# Reshaping a helical minibinder against a DUF2780 protein

The starting design was a 75-residue minibinder that laid three helices against a DUF2780 domain-containing protein from Campylobacterales.

Target sequence: MRSLTLAALLLLSSNAGAFDFGSMMQNVAPVANAVAPVADEKLLSNPLIKNLTTTLGVTPTQAIGGTAAILNDTKAKMSPADFMALTKQVPQAGTLLAAAPAGMLKLGGVGSQFSFLGMDPSMVTKFSPLVLEYLQSGATPGMDKILSAAFAQ

Starting binder: SEELRRRLARYVREFIRYVKEKGLADEEHKEFIEEVEEYLDKIEKHGVSNLARVLYDLASFAQYLIRYGKKKEAQ

Helix 1 brought aromatic side chains to the target's Phe19, Phe21, Met24 and Val28. Helix 2 ran alongside the target's Ala102 to Ser112 stretch. Helix 3 bridged the two patches, with hydrogen bonds from Arg53, Asp57 and Arg67 to the target backbone.

Nothing here was measured: the structures were predicted, and each outcome came from comparing the modelled interfaces. Every candidate was made from and judged against the best design so far, the parent, and its swaps were carried forward only where stated.

## 1. Tyrosine 64 to leucine

The binder's Tyr64, on helix 3, rested against target Leu107 and Phe116. Swapping it to leucine gave a worse predicted binder. The candidate had no reliable placement, so its contacts could not be read; leucine may have been too short to cover this hydrophobic patch.

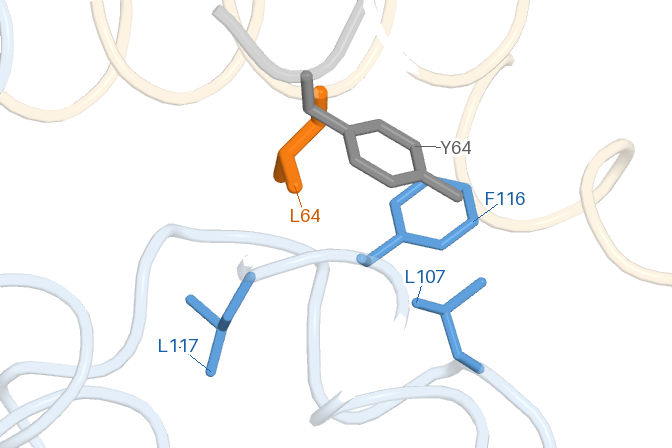
Tyrosine 64 to leucine, with the old side chain gray, the new one orange, and target Leu107, Phe116 and Leu117 blue. Throughout, dashed lines are the polar contacts of just the one model drawn; the discussion ignores those that don't recur across predictions.

## 2. Leucine 55 to isoleucine

Earlier on helix 3, Leu55 touched target Val35. Isoleucine here was predicted to be neutral for binding. It met the same valine, suggesting that this contact cared little about where the side chain branched.

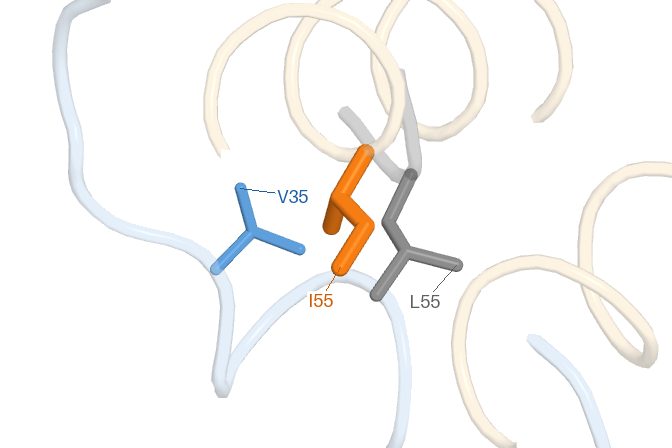
Leucine 55 to isoleucine beside target Val35.

## 3. Tyrosine 18 to leucine

Tyr18 on helix 1 lay against target Phe19 and Phe21. With leucine in its place, the complex was expected to form about as readily. Leu18 kept only Phe21, while the binder's Arg67 gained a hydrogen bond to the backbone of target Ser115. The Phe19 contact was apparently either dispensable or compensated.

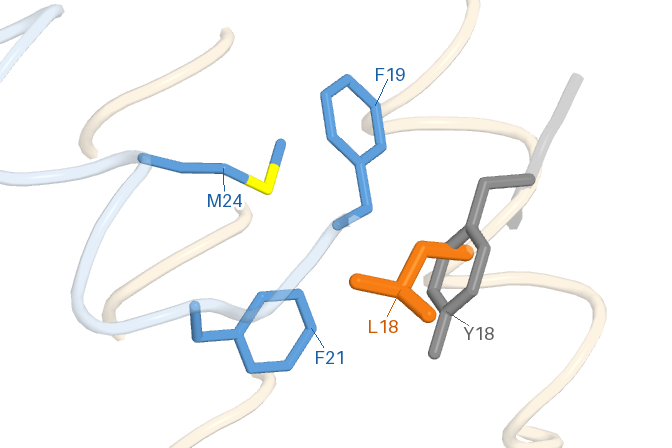
Tyrosine 18 to leucine near target Phe19, Phe21 and Met24.

## 4. Phenylalanine 61 to isoleucine

Phe61, in the middle of helix 3, contacted target Ala102. The swap to isoleucine greatly helped predicted binding, and this candidate became the parent. Ile61 kept Ala102 and also reached target Phe116. A compact side chain probably let the helix settle against the target more comfortably than the rigid ring had.

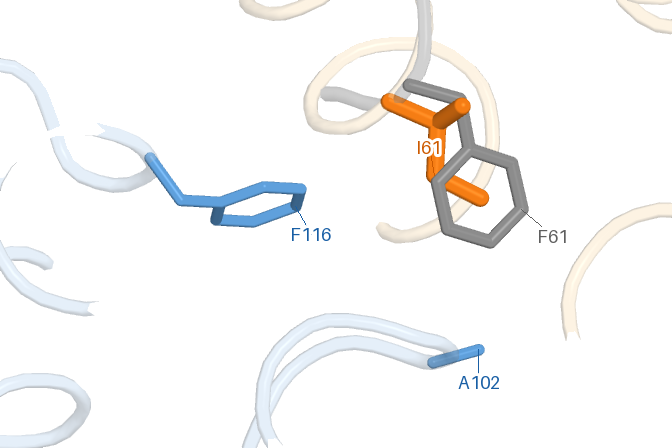
Phenylalanine 61 to isoleucine with target Ala102 and Phe116.

## 5. Arginine 67 to asparagine

In the new parent, Arg67 on helix 3 hydrogen-bonded to the backbone of target Ser115 and Phe116. With asparagine there, modelled association was disfavored relative to the parent. Asn67 only grazed target Met25. Carbonyls near the end of a helix suit arginine's charged donor group, and asparagine was probably too short to reach them.

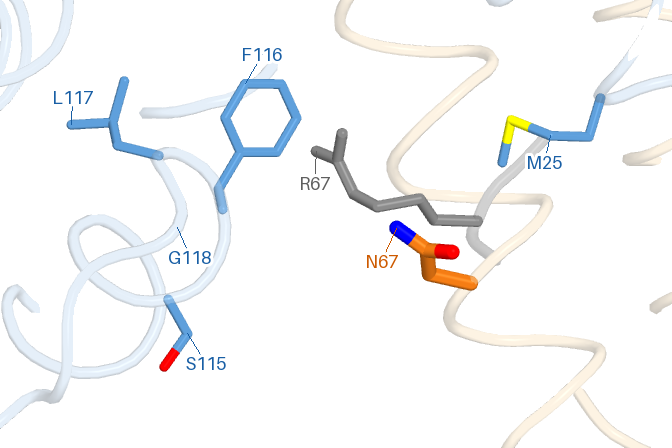
Arginine 67 to asparagine near target Met25, Ser115 and Phe116.

## 6. Glutamate 28 to lysine and phenylalanine 32 to isoleucine

On helix 2, Glu28 hydrogen-bonded to target Ser112, and Phe32 nestled among target Gly103, Lys106, Leu107 and Phe116. When both swaps were made, predicted binding went down sharply.

Lys28 lost the hydrogen bond and merely brushed Leu107, Ile32 lost Lys106, and the binder's His29 came off Leu107. Lysine cannot replace glutamate as an acceptor, and isoleucine covers less surface than a ring, so either could have contributed.

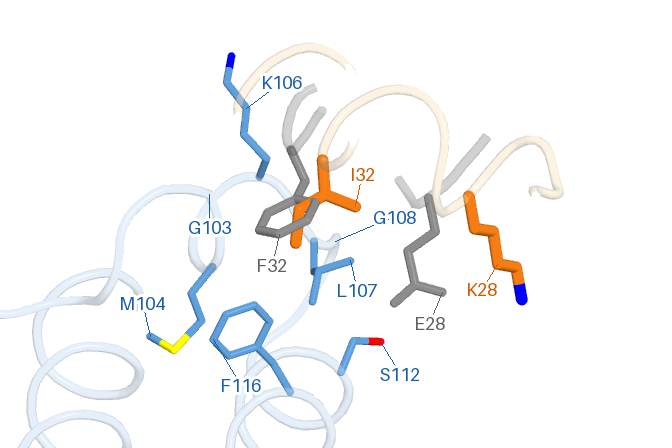
Glutamate 28 to lysine and phenylalanine 32 to isoleucine, with target Gly103, Lys106, Leu107, Ser112 and Phe116.

## 7. Phenylalanine 32 to aspartate and serine 60 to methionine

The binder's Phe32 and Ser60 approached target Phe116 from helices 2 and 3, respectively. The double swap gave a far worse predicted binder, with no dependable binding arrangement. A carboxylate in a hydrophobic site would be costly, and methionine might have crowded the space serine occupied, but the two effects could not be separated.

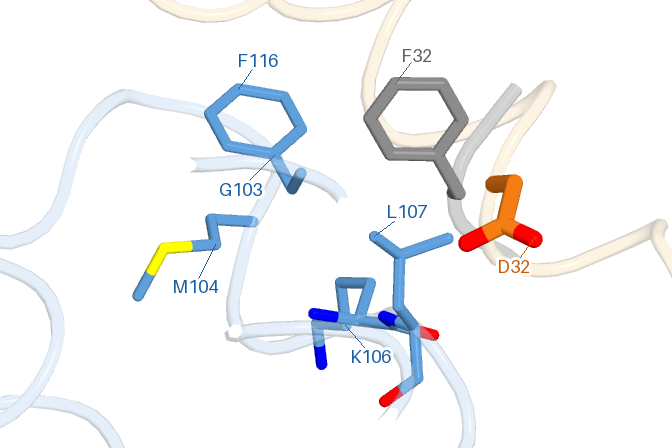
Phenylalanine 32 to aspartate, with the candidate laid onto the parent's pose near target Gly103, Leu107 and Phe116.

## 8. Histidine 29 to serine and arginine 67 to alanine

His29 on helix 2 leaned on target Leu107, while the binder's Arg67 held the target backbone at Ser115 and Phe116. Shortening both was predicted to be strongly detrimental. Ser29 scarcely reached Leu107, and Ala67 made no consistent contact. Both losses plausibly counted, in unknown proportions.

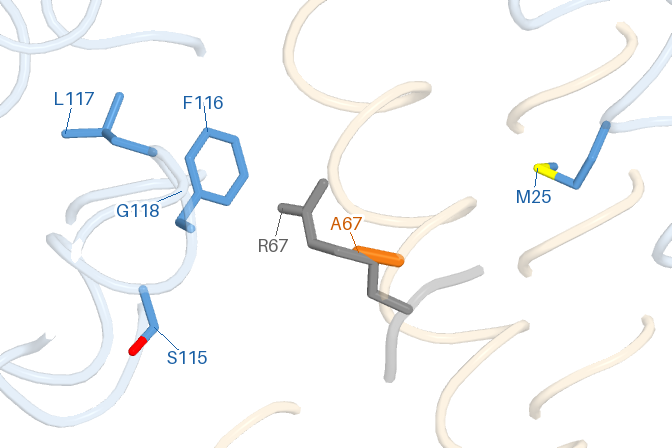
Arginine 67 to alanine near target Met25, Ser115 and Phe116.

## 9. Glutamate 28 to leucine and arginine 67 to leucine

The binder's Glu28 and Arg67 supplied hydrogen bonds to the short target helix running from Ser112. With leucine at both positions, the complex was expected to form far less readily. Leu28 skimmed target Lys106 and Leu67 settled against target Met25, a hydrophobic contact that apparently could not repay the missing bonds.

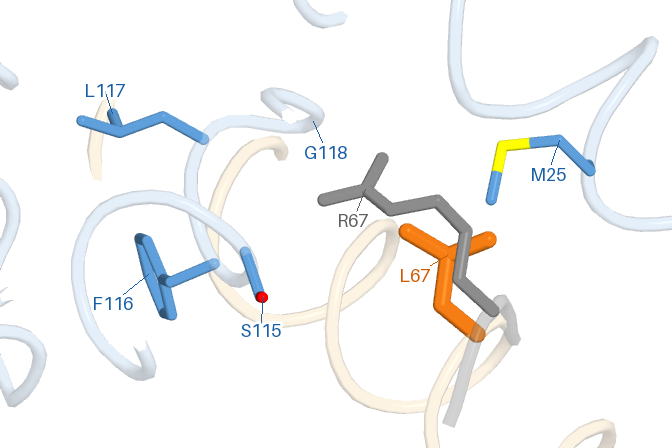
Arginine 67 to leucine with target Met25, Ser115 and Phe116.

## 10. Arginine 67 to lysine

This swap put another cation where the binder's Arg67 met the backbone of target Ser115 and Phe116. It hindered predicted binding. Lys67 made only glancing contact with target Met25, and the binder's His29 lost target Leu107. Charge alone seemed insufficient, with arginine's reach and multiple donor nitrogens the likely difference.

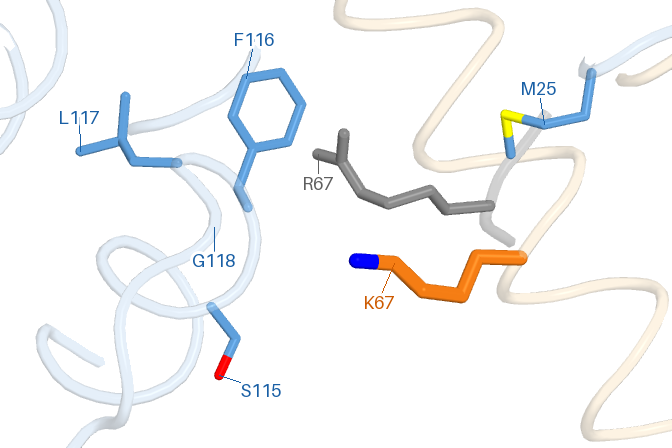
Arginine 67 to lysine near target Met25, Ser115 and Phe116.

## 11. Aspartate 57 to phenylalanine and glycine 69 to tryptophan

On helix 3, Asp57 touched target Ala102 and hydrogen-bonded to its backbone, while Gly69 was just within reach of target Phe21. For this candidate, modelled association was disfavored relative to the parent.

Phe57 spread over target Ala100, Pro101 and Ala102, but the hydrogen bond vanished, as did the one from the binder's Arg53 to Ala100. Trp69 still hardly met Phe21. The target loop probably preferred polar partners, although the tryptophan's share was not isolated.

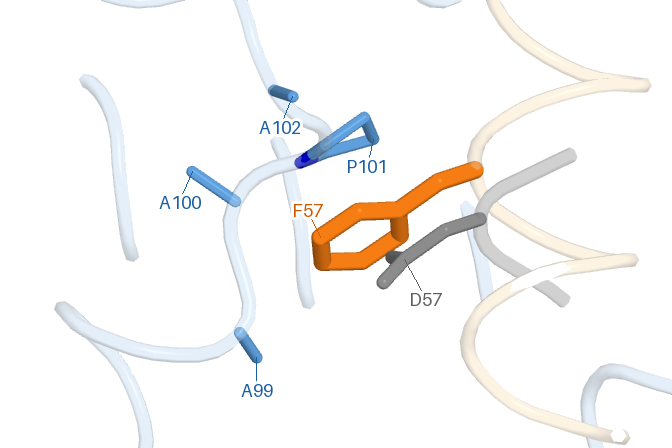
Aspartate 57 to phenylalanine beside target Ala99, Ala100, Pro101 and Ala102.

## 12. Tyrosine 39 to asparagine

Tyr39 on helix 2 sat against target Ala102. When it became asparagine, predicted binding fell steeply, and no trustworthy pose emerged. That modest contact hardly explained so large an effect; the ring may also have supported the binder's own helix packing.

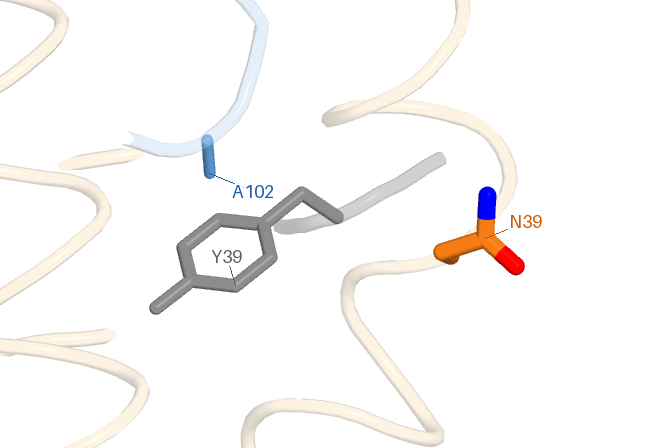
Tyrosine 39 to asparagine, with the candidate laid onto the parent's pose beside target Ala102.

## 13. Leucine 55 to serine and isoleucine 61 to threonine

The binder's Leu55 contacted target Val35, and its Ile61 contacted target Ala102 and Phe116. These two polar swaps produced essentially no change in predicted binding.

Ser55 retained Val35, while Thr61 only brushed its partners. The binder's Arg7 and Leu8 picked up target Val31 as some other contacts dropped away. Threonine shares isoleucine's branching, so the earlier gain at position 61 may have owed more to compact shape than to touching Phe116.

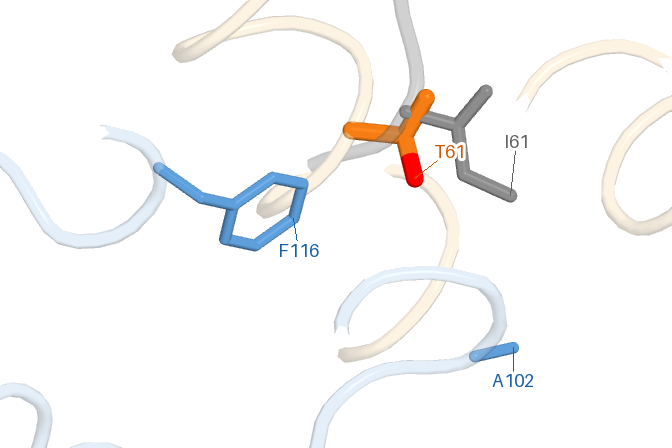
Isoleucine 61 to threonine with target Ala102 and Phe116.

## 14. Glutamine 63 to isoleucine

Gln63 on helix 3 lay across target Met25, Val28 and Ala29. Isoleucine was predicted to be neutral for binding. It kept Met25 and Val28 but lost Ala29, suggesting that extra hydrophobicity offered no net benefit here.

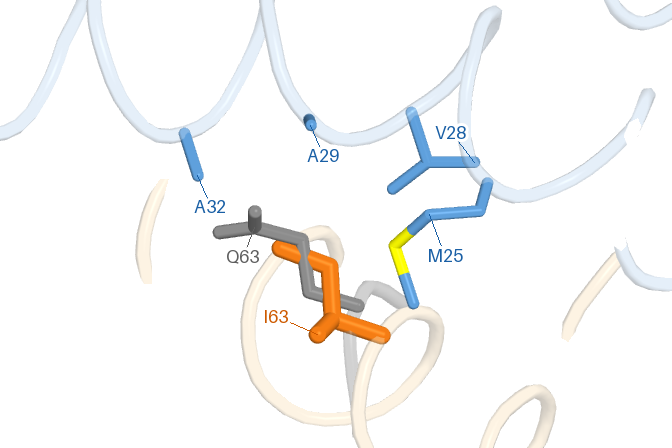
Glutamine 63 to isoleucine facing target Met25, Val28, Ala29 and Ala32.

## 15. Histidine 29 to tyrosine and glutamate 31 to glutamine

On helix 2, His29 rested on target Leu107 and Glu31 grazed target Lys106. After both swaps, the complex was expected to form about as readily. Each new residue touched its partner only lightly. The pose shifted, bringing the binder's Tyr56 off target Ala36 and onto Pro37 and Val38, so gains and losses may have balanced.

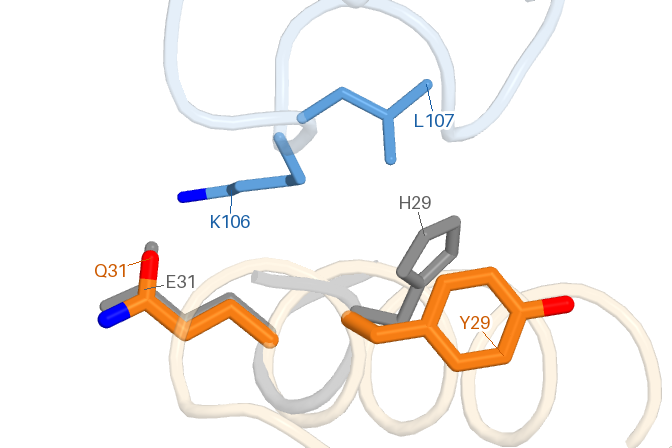
Histidine 29 to tyrosine and glutamate 31 to glutamine near target Lys106 and Leu107, with the parent laid onto the new pose.

## 16. Phenylalanine 32 to histidine

Here the binder's Phe32 was swapped alone, in its site among target Gly103, Lys106, Leu107 and Phe116. Histidine severely hindered predicted binding.

His32 hydrogen-bonded to the Gly103 backbone but lost Lys106 and Phe116. The binder shifted, its Glu35 gaining a salt bridge to Lys106 and its Glu28 losing target Ser112. The new polar contacts apparently could not substitute for a hydrophobic ring.

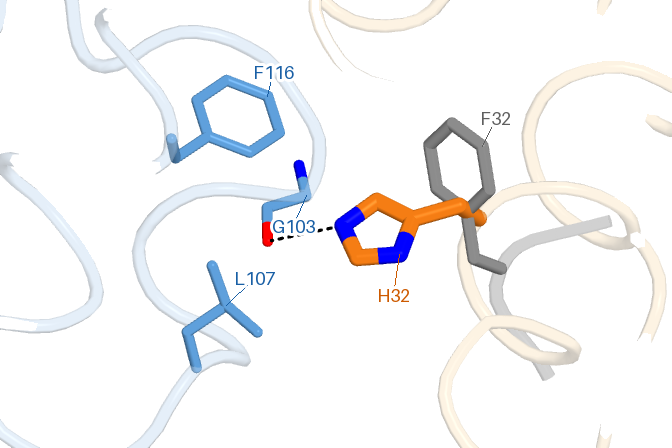
Phenylalanine 32 to histidine near target Gly103, Leu107 and Phe116, with the parent laid onto the new pose.

## 17. Glutamine 63 to arginine

The parent still had Gln63 against target Met25, Val28 and Ala29. With arginine there, modelled association was favored, and this candidate became the parent, keeping Ile61.

Arg63 exchanged that packing for a hydrogen bond to the backbone of target Ala32. The binder's Leu4 gained target Val35 and its Leu8 gained Val31 and Ala32, although helix 3 shed some contacts. The benefit could have come from the new bond, the closer engagement of helix 1, or both.

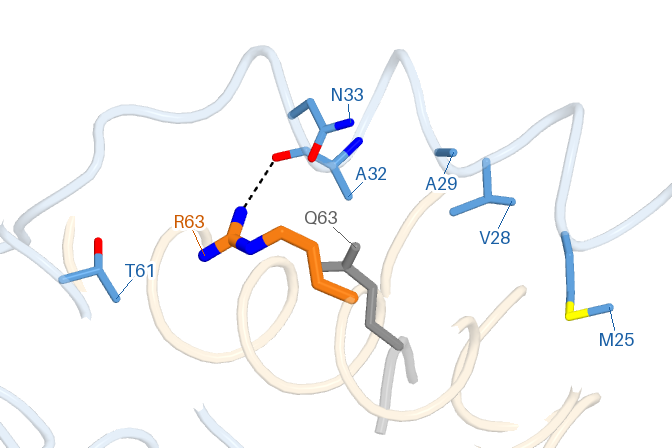
Glutamine 63 to arginine with target Met25, Val28, Ala29 and Ala32.

## 18. Arginine 67 to valine

In this parent, Arg67 hydrogen-bonded to the backbone of target Phe116. When it became valine, predicted binding dropped sharply. Val67 found no lasting partner, the binder's Leu4 left target Val35, and its Tyr56 lost a bond to the backbone of target Ala99. Valine presumably lacked both the length and the donors this position needed.

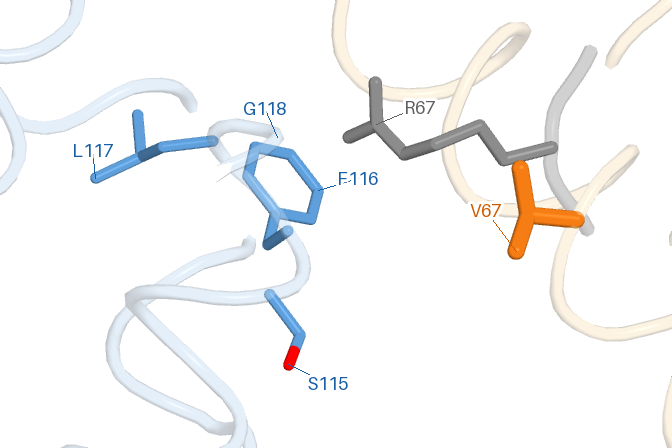
Arginine 67 to valine near target Ser115, Phe116, Leu117 and Gly118.

## 19. Phenylalanine 15 to leucine and isoleucine 66 to leucine

Phe15 on helix 1 touched target Phe21, and Ile66 on helix 3 touched target Met25 and Ala29. The two leucines gave a better predicted binder, and both were kept.

Each retained the old contacts, with Leu15 adding target Met24 and Leu66 adding Met24 and Val28. Among other adjustments, the binder's Tyr11 gained target Val31 and its Tyr64 regained target Leu107. Leucine's shape probably suited this methionine-rich face, but neither swap could be credited alone.

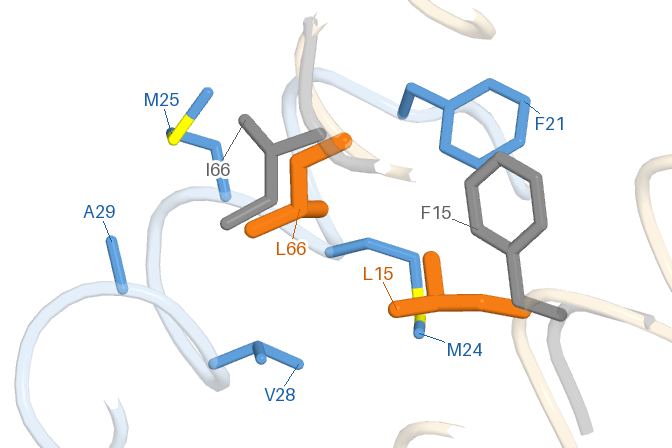
Phenylalanine 15 to leucine and isoleucine 66 to leucine, with target Phe21, Met24, Met25, Val28 and Ala29.

## What this target wants from a binder

Candidate 19 was the best overall, carrying Leu15, Ile61, Arg63 and Leu66. It was predicted to bind far better than the start, with a confidently modelled interface.

Final binder: SEELRRRLARYVRELIRYVKEKGLADEEHKEFIEEVEEYLDKIEKHGVSNLARVLYDLASIARYLLRYGKKKEAQ

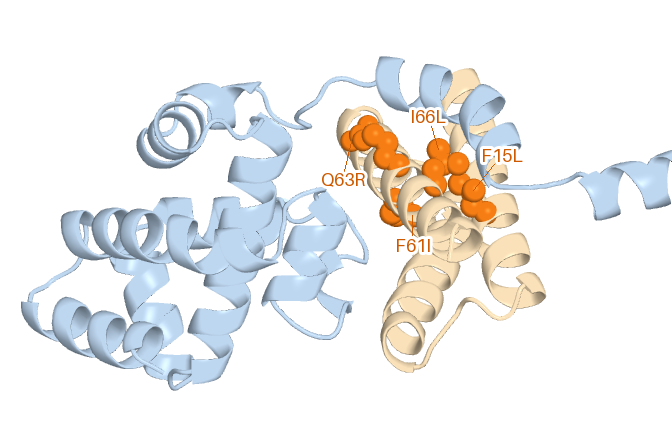
The whole final complex, with the target pale blue, the binder pale orange, and side chains that differ from the start as orange spheres.

The predictions favored hydrophobic packing combined with hydrogen bonds to the target backbone. Around target Ala102, Leu107 and Phe116, they preferred the binder's aromatic Phe32, Tyr39 and Tyr64, with a compact, branched residue at 61. Along the target's Phe21 to Ala29 face, they favored leucines at binder positions 15 and 66, tested as a pair.

Among the binder's polar residues, arginine was preferred at 63 and at 67, where every candidate lacking it fared worse. Glu28 and Asp57 also looked worth keeping as hydrogen-bond acceptors, though neither was swapped alone. Binder positions 18 and 55 were more forgiving, as were 29 and 31 in one joint swap.

The predictions argued against phenylalanine at binder position 61, polar replacements for Phe32, smaller side chains at 39 or 64, and trading the binder's hydrogen bonds to the target backbone for hydrophobic bulk.